Q: The target is a DUF370 domain-containing protein from a Clostridiales bacterium, possibly just one domain of it: MFLHAGNNVSVRKKDIVGIFDLDSASLVKTTRSFLTIAQQEGRVVNISAELPKSFIVTECKQGVTVYISPISAATLAERSKEMYVESK

The starting binder is a nanobody, numbered sequentially rather than by an antibody scheme: EVQLQASGGGFVQPGGSLRLSCAASGSTISNLAMGWFRQAPGKEREFVSAIDSNPNGYSYYADSVKGRFTISRDNSKNTVYLQMNSLRAEDTATYYCAPTFGGVNILGADYWGQGTQVTVSS

A model of the two together, with the target as the first chain:
Amino acid sequence: MFLHAGNNVSVRKKDIVGIFDLDSASLVKTTRSFLTIAQQEGRVVNISAELPKSFIVTECKQGVTVYISPISAATLAERSKEMYVESK
Amino acid sequence: EVQLQASGGGFVQPGGSLRLSCAASGSTISNLAMGWFRQAPGKEREFVSAIDSNPNGYSYYADSVKGRFTISRDNSKNTVYLQMNSLRAEDTATYYCAPTFGGVNILGADYWGQGTQVTVSS
């Protein structure tokens, strides 16, 4: 139901649009433009003082939110696959 | 489109201090994370420090400058600062500022401005 994104921050799995490696995704100009706009509009949540490794794009009724996480995209992707085995 | 002008560089002896300024025009930077980067001749540009857009947010530092450099911002002046203390010869470089996303240069290499030269000579 929830993906643990670091520092006791959890994100609803159903709202996740994508999980991205920050270093590789930030090389793409359209991605940089998207992140710039999201930041300017106050739609970015910085999870930790640690240097970020990934970002998570979510979308719900309130709109798009981007979470900056110190946890690698690979680790977050593995955690998201465990939704069927989550306890109630 | 934001225009950024870095200033405050100069010549300084090892152990000295400088304060760099990054003034923005064309757009406000109060909602943007901002960072400092540096490039020495013959080397790749490297991350130095970044500051979150939120007043209570985080500041980030490369390991090589932790404890010596302090990043700050004054949104009323649309300006970011880098206080550099205990300067070393290896800090010699051209320093650039840019909007960032988690320490990454969001604007890319399209325009870095002119930068400001810092020379630490022993």

Where do they meet?

A: The target's site spans helical residues such as L22, R32, L35, T36, Q39 and Q40, strand residues V44, N46 and I68, and the loop from I47 to P52. All structures and binding changes here are computed predictions, unconfirmed by measurement.

Q: What does Y58->F do in the binder's CDR2?

A: It is predicted to be neutral, so the parent sequence, the best design so far, stays. Both rings lie against target N46, S48 and A49, suggesting that the hydroxyl is dispensable here.

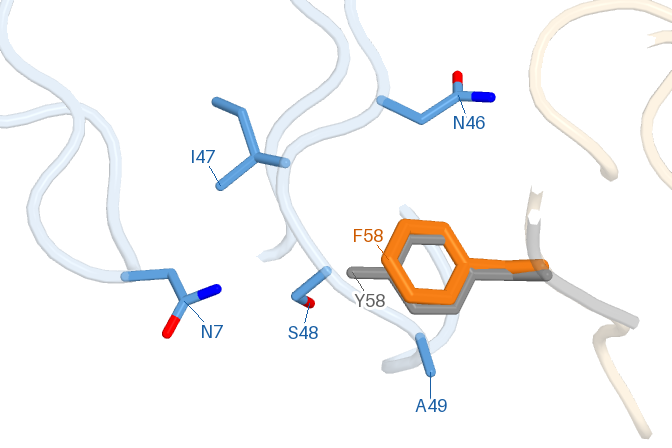
Y58->F near target N46, S48 and A49, with the old side chain gray, the new one orange and target residues blue. Only one of the repeated predictions is pictured each time, with dashes for its possible hydrogen bonds; the description keeps to bonds found in a majority of the models.

Q: And N31->Q/L32->F in CDR1?

A: The model sees no real difference, and neither is kept. Both positions still touch target Q40, and the larger phenylalanine also reaches T36, without apparent benefit.

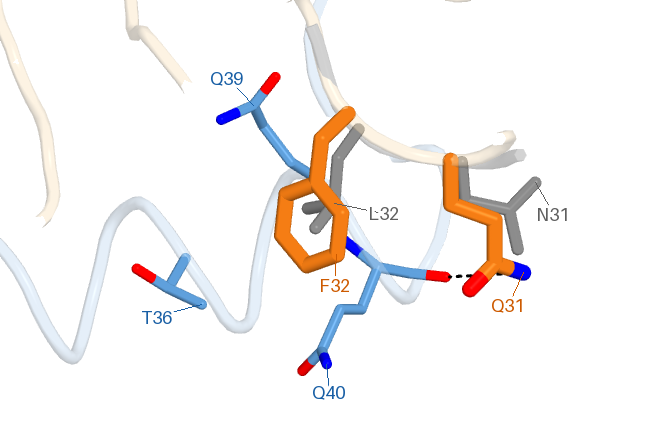
N31->Q/L32->F near target T36, Q39 and Q40.

Q: What about I106->L/L107->M in CDR3?

A: Predicted binding is about the same, so the parent stays. Leucine preserves isoleucine's packing on target R32 and T36 and its backbone hydrogen bond to R32. Either residue at binder position 107 only grazes R32.

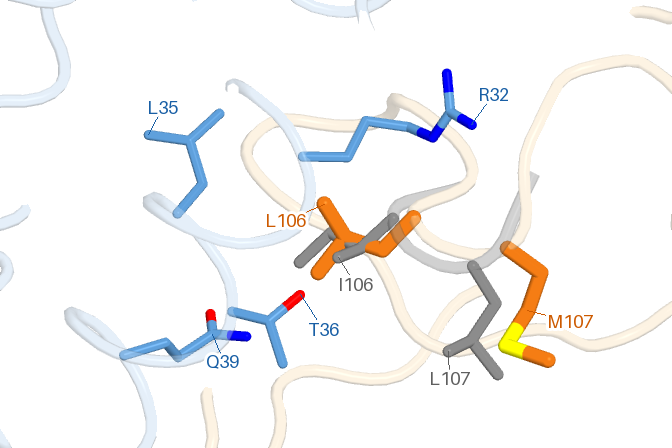
I106->L/L107->M near target R32, L35 and T36.

Q: How does Y58->L/G108->Y fare?

A: It is predicted to weaken binding and is dropped. The model cannot place this binder reliably. Losing the ring against target N46, S48 and A49 could matter, as could replacing a flexible CDR3 glycine near target R32 with a bulky residue.

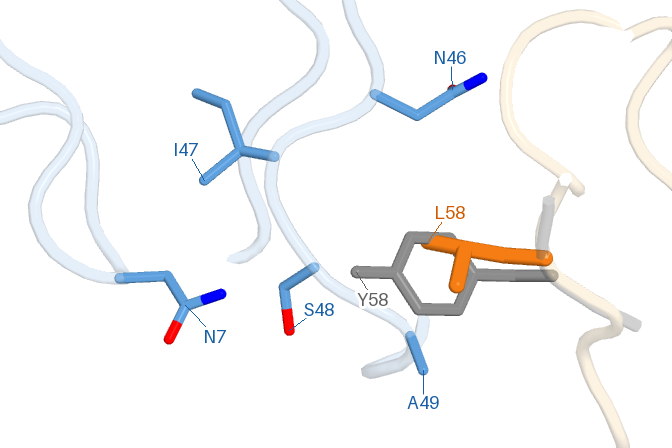
Y58->L near target N46, S48 and A49.

Q: What happens with F101->Y in CDR3?

A: It is predicted to be neutral and is not kept. Phenylalanine contacts a hydrophobic patch of target L22, L35, V44, F55, V66 and I68. Tyrosine instead lies along L35, T36 and Q39, hydrogen bonding to T36 and the R32 backbone. These polar contacts may offset the lost packing.

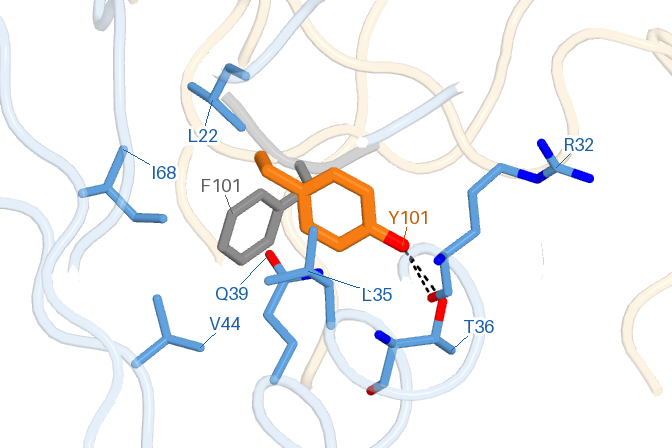
F101->Y among target L22, R32, L35, T36 and Q39.

Q: And Y58->R/F101->L/I106->A?

A: This is a predicted loss, with no trustworthy pose, and is discarded. It removes the CDR2 ring and shrinks the side chains facing the target's hydrophobic patch and its R32 and T36. Their separate effects are unknown.

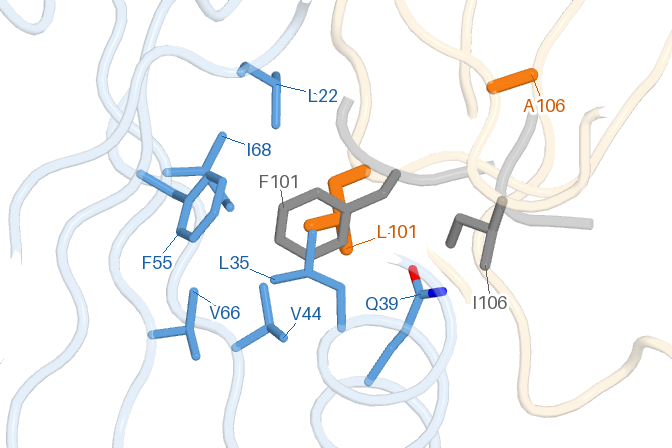
F101->L/I106->A, with target L22, L35, Q39 and I68.

Q: What does T100->H do in CDR3?

A: The binder is less likely to bind, by the model, so threonine stays. Its backbone hydrogen bonds to target Q39, whereas histidine yields no dependable pose. Perhaps the larger ring disturbs the loop's shape.

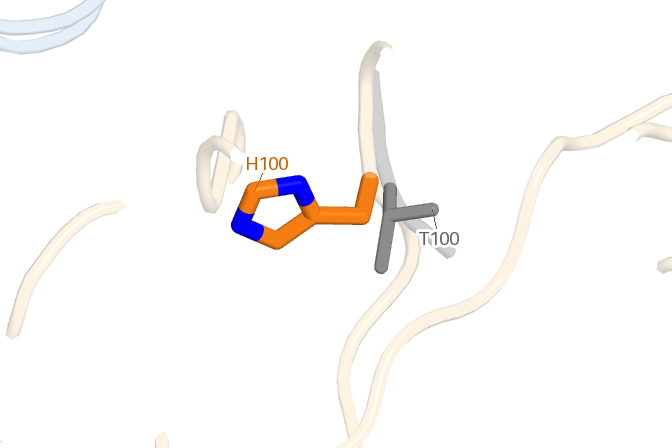
T100->H, with no target residue close enough to draw.

Q: How about Y58->R/L107->V?

A: The pair is predicted to be deleterious and is dropped; its placement is uncertain. Binder L107 hardly meets the target, so suspicion falls on trading the ring at 58 for a flexible, charged chain, though that change is not isolated.

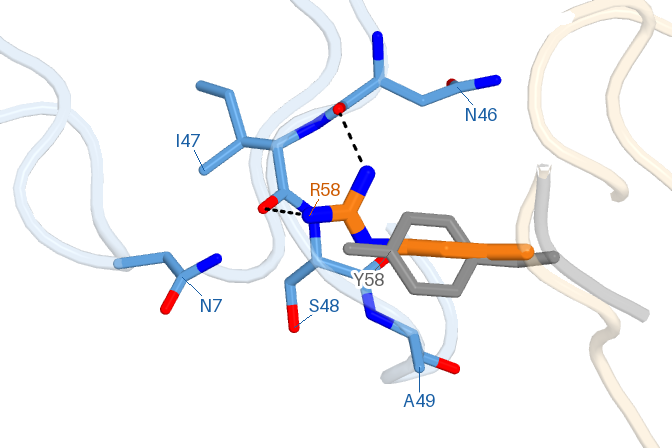
Y58->R near target N46, S48 and A49.

Q: And T100->S?

A: Predicted binding hardly moves, and the parent stays. Serine only brushes target Q39, without the backbone hydrogen bond. Alongside histidine, this suggests that small size matters more here than that bond.

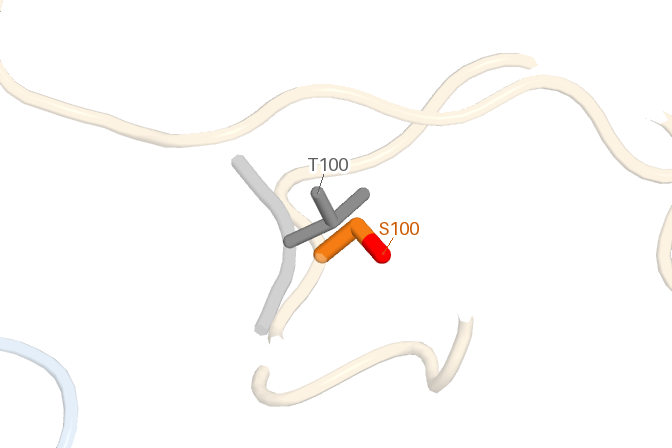
T100->S, with no target residue close enough to draw.

Q: What does F101->I do?

A: It is predicted to strengthen binding and enters the parent sequence. Isoleucine keeps target L22, L35 and I68, adds Q39, and gives up V44, F55 and V66. Backbone hydrogen bonds from binder T100 to Q39 and binder I106 to R32 also disappear. A compact, branched side chain may fit better, but the contacts alone do not explain the gain.

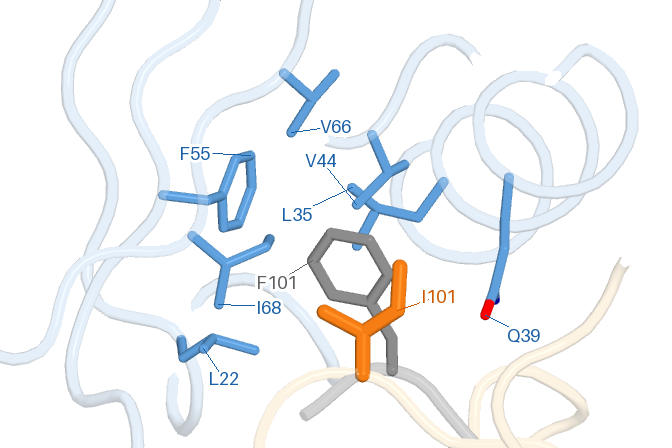
F101->I among target L22, L35, Q39 and I68.

Q: What follows from D52->T/I106->L/A109->P, spanning CDR2 and CDR3?

A: A predicted gain, and all are carried forward. Threonine touches target N46 without aspartate's hydrogen bond. Position 106 shifts from target T36 to R32 and L35, with its backbone now bonding to R32. Proline only skims R32 but may stiffen CDR3. Binder T100 regains its bond to Q39, and binder N31 bonds to the Q40 backbone. This step cannot apportion the credit.

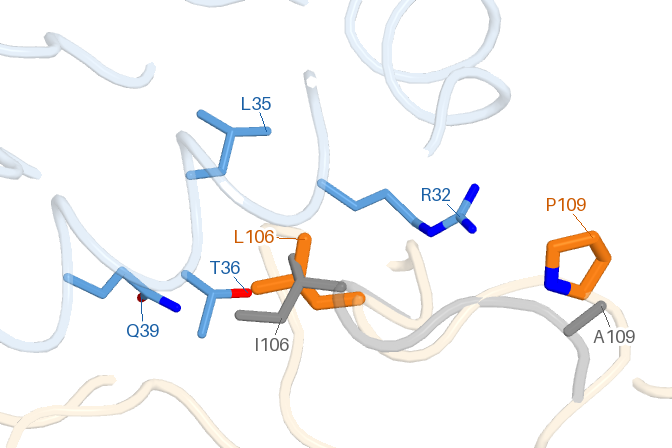
I106->L/A109->P near target R32, L35 and T36.

Q: And A33->S/G57->L, in CDR1 and CDR2?

A: Together they are predicted to be beneficial and join the parent. Serine keeps alanine's backbone hydrogen bond to target Q39 and adds one through its hydroxyl. Position 57 makes no lasting target contact either way, but neighboring binder N56 now bonds to the target's N46 backbone. Either change could contribute.

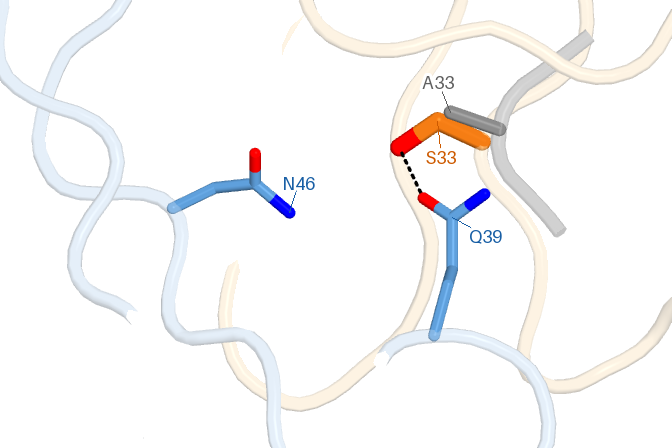
A33->S near target Q39 and N46.

Q: What about Y58->L/G102->F/V104->Y?

A: It brings a large predicted loss and is discarded, with no reliable pose to inspect. In the parent, binder Y58 lies along target N46 to A49 and bonds to the I47 backbone. Besides removing that, the step puts rings into CDR3, where G102 skims target L51 and P52 and V104 meets L22 and S26. Crowding is plausible.

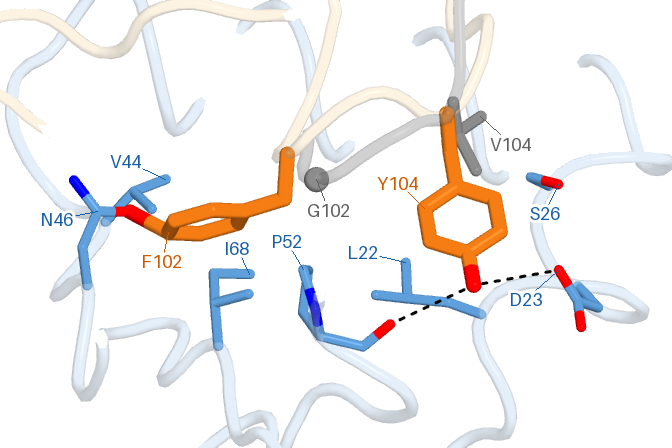
G102->F/V104->Y near target L22, S26 and P52.

Q: What does G108->D do in CDR3?

A: It is predicted to be neutral, so glycine stays. Glycine scarcely reaches target R32, while aspartate forms salt bridges with K29 and R32. Exposed charge pairs may barely repay the cost of shedding water.

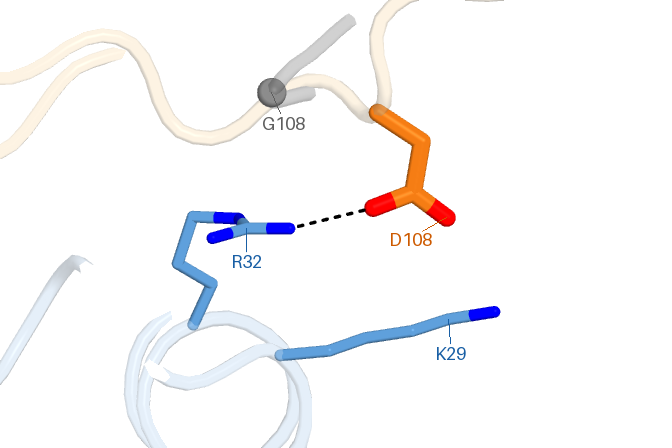
G108->D near target K29 and R32.

Q: And L106->R?

A: It is predicted to weaken binding sharply and is not kept. Leucine rests against target L35, while arginine brings a positive charge close to target R32. Repulsion and lost hydrophobic contact probably combine.

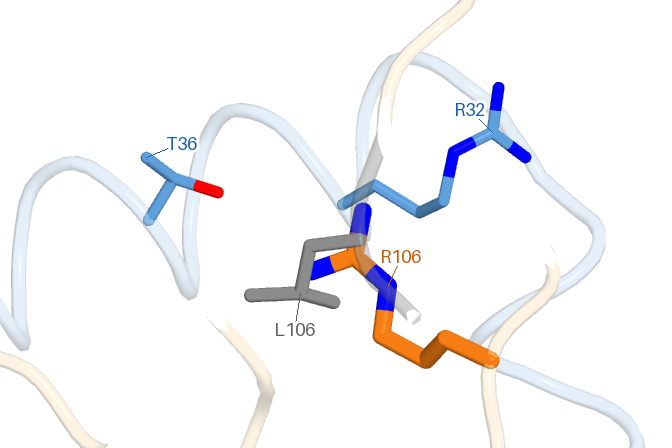
L106->R near target R32 and T36, with the old binder laid onto the new pose.

Q: How does S59->P fare in CDR2?

A: The binder is much less likely to bind, by the model, and serine stays. Serine only grazes target A49, but with proline, binder N56 and Y58 lose their hydrogen bonds to the target's N46 and I47 backbone. Proline's constrained backbone probably distorts this stretch.

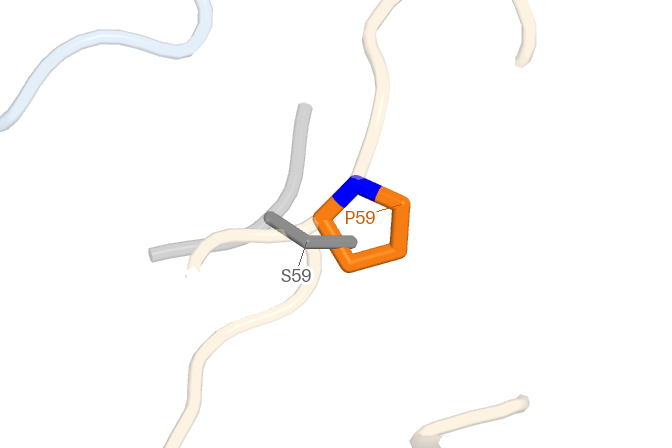
S59->P, with no target residue close enough to draw.

Q: What about T52->D, restoring the starting residue?

A: It is predicted to be strongly deleterious, so threonine remains. Both touch target N46, and aspartate even adds a hydrogen bond, while binder L32 loses contact with target Q39. Partly burying a charge may cost more than the bond returns. This isolates a preference for threonine in the current parent.

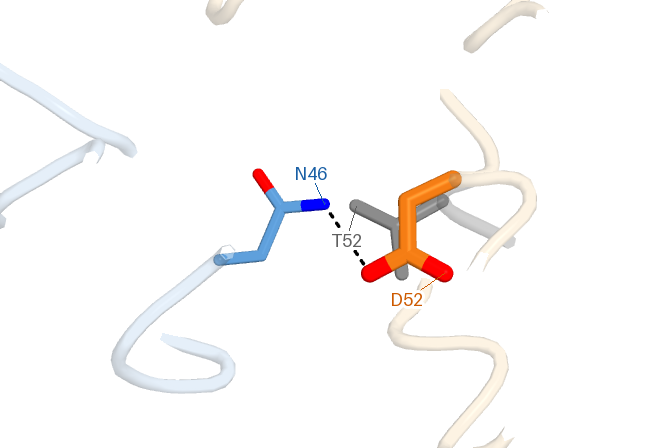
T52->D beside target N46.

Q: And N31->L/G103->D, in CDR1 and CDR3?

A: The pair is predicted to strengthen binding and is kept. Leucine gives up the hydrogen bond to the target's Q40 backbone and only brushes Q39, Q40 and G42. Aspartate contacts target L51 more closely than glycine, while binder F47 loses that contact, but it also approaches the like-charged target D23. The contacts offer no clear explanation.

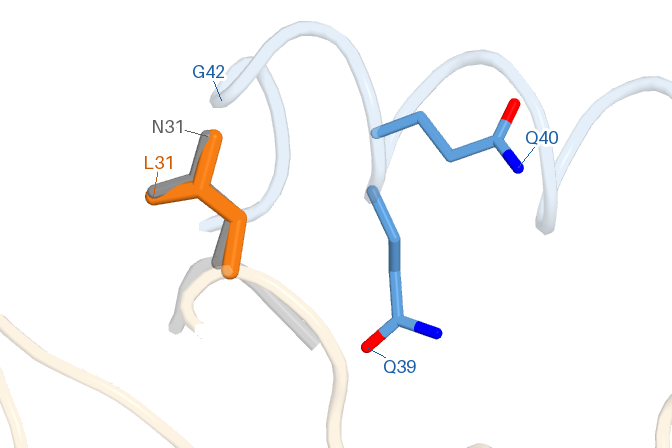
N31->L near target Q39, Q40 and G42.

Q: What does L31->W/L32->T/V104->S do?

A: It is a predicted loss, and the parent stays. Tryptophan settles against target G42, but threonine largely surrenders leucine's packing on Q39 and Q40, and serine barely reaches L22, which valine covers. Those smaller, polar side chains may be responsible, though neither is isolated.

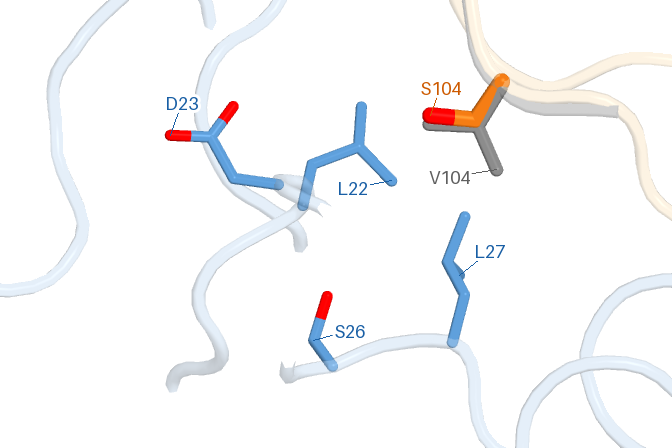
V104->S near target L22, D23, S26 and L27.

Q: Which design comes out best overall?

A: The one carrying N31->L/A33->S/D52->T/G57->L/F101->I/G103->D/I106->L/A109->P, predicted to bind far better than the start, with a confidently modelled interface: EVQLQASGGGFVQPGGSLRLSCAASGSTISLLSMGWFRQAPGKEREFVSAITSNPNLYSYYADSVKGRFTISRDNSKNTVYLQMNSLRAEDTATYYCAPTIGDVNLLGPDYWGQGTQVTVSS

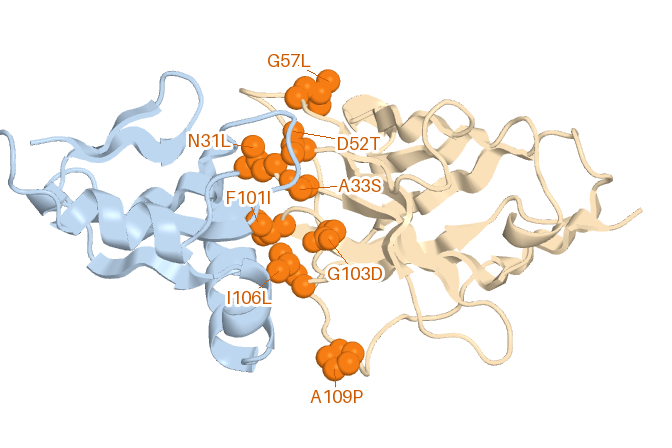
The final complex, with the target pale blue, the binder pale orange and side chains differing from the start as orange spheres.

Q: So what does this target want from a binder?

A: The predictions favor aliphatic CDR3 side chains on the target's hydrophobic surface: binder I101 against L22, L35 and I68, V104 against L22, and L106 against L35 and R32. Target Q39 takes hydrogen bonds from binder S33 and the backbone of a small residue at 100, with binder L32 resting against Q39 and Q40.

Along target N46 to P52, they favor uncharged threonine at binder position 52 and an aromatic ring at 58, although the ring is only ever removed alongside other changes. Binder N56, Y58 and framework Y60 hydrogen bond to the target's backbone there.

They disfavor arginine at binder position 106, aspartate at 52, proline at 59 and histidine at 100, and less certainly, added rings at 102 and 104. Extra salt bridges or hydrogen bonds do not by themselves ensure a predicted gain.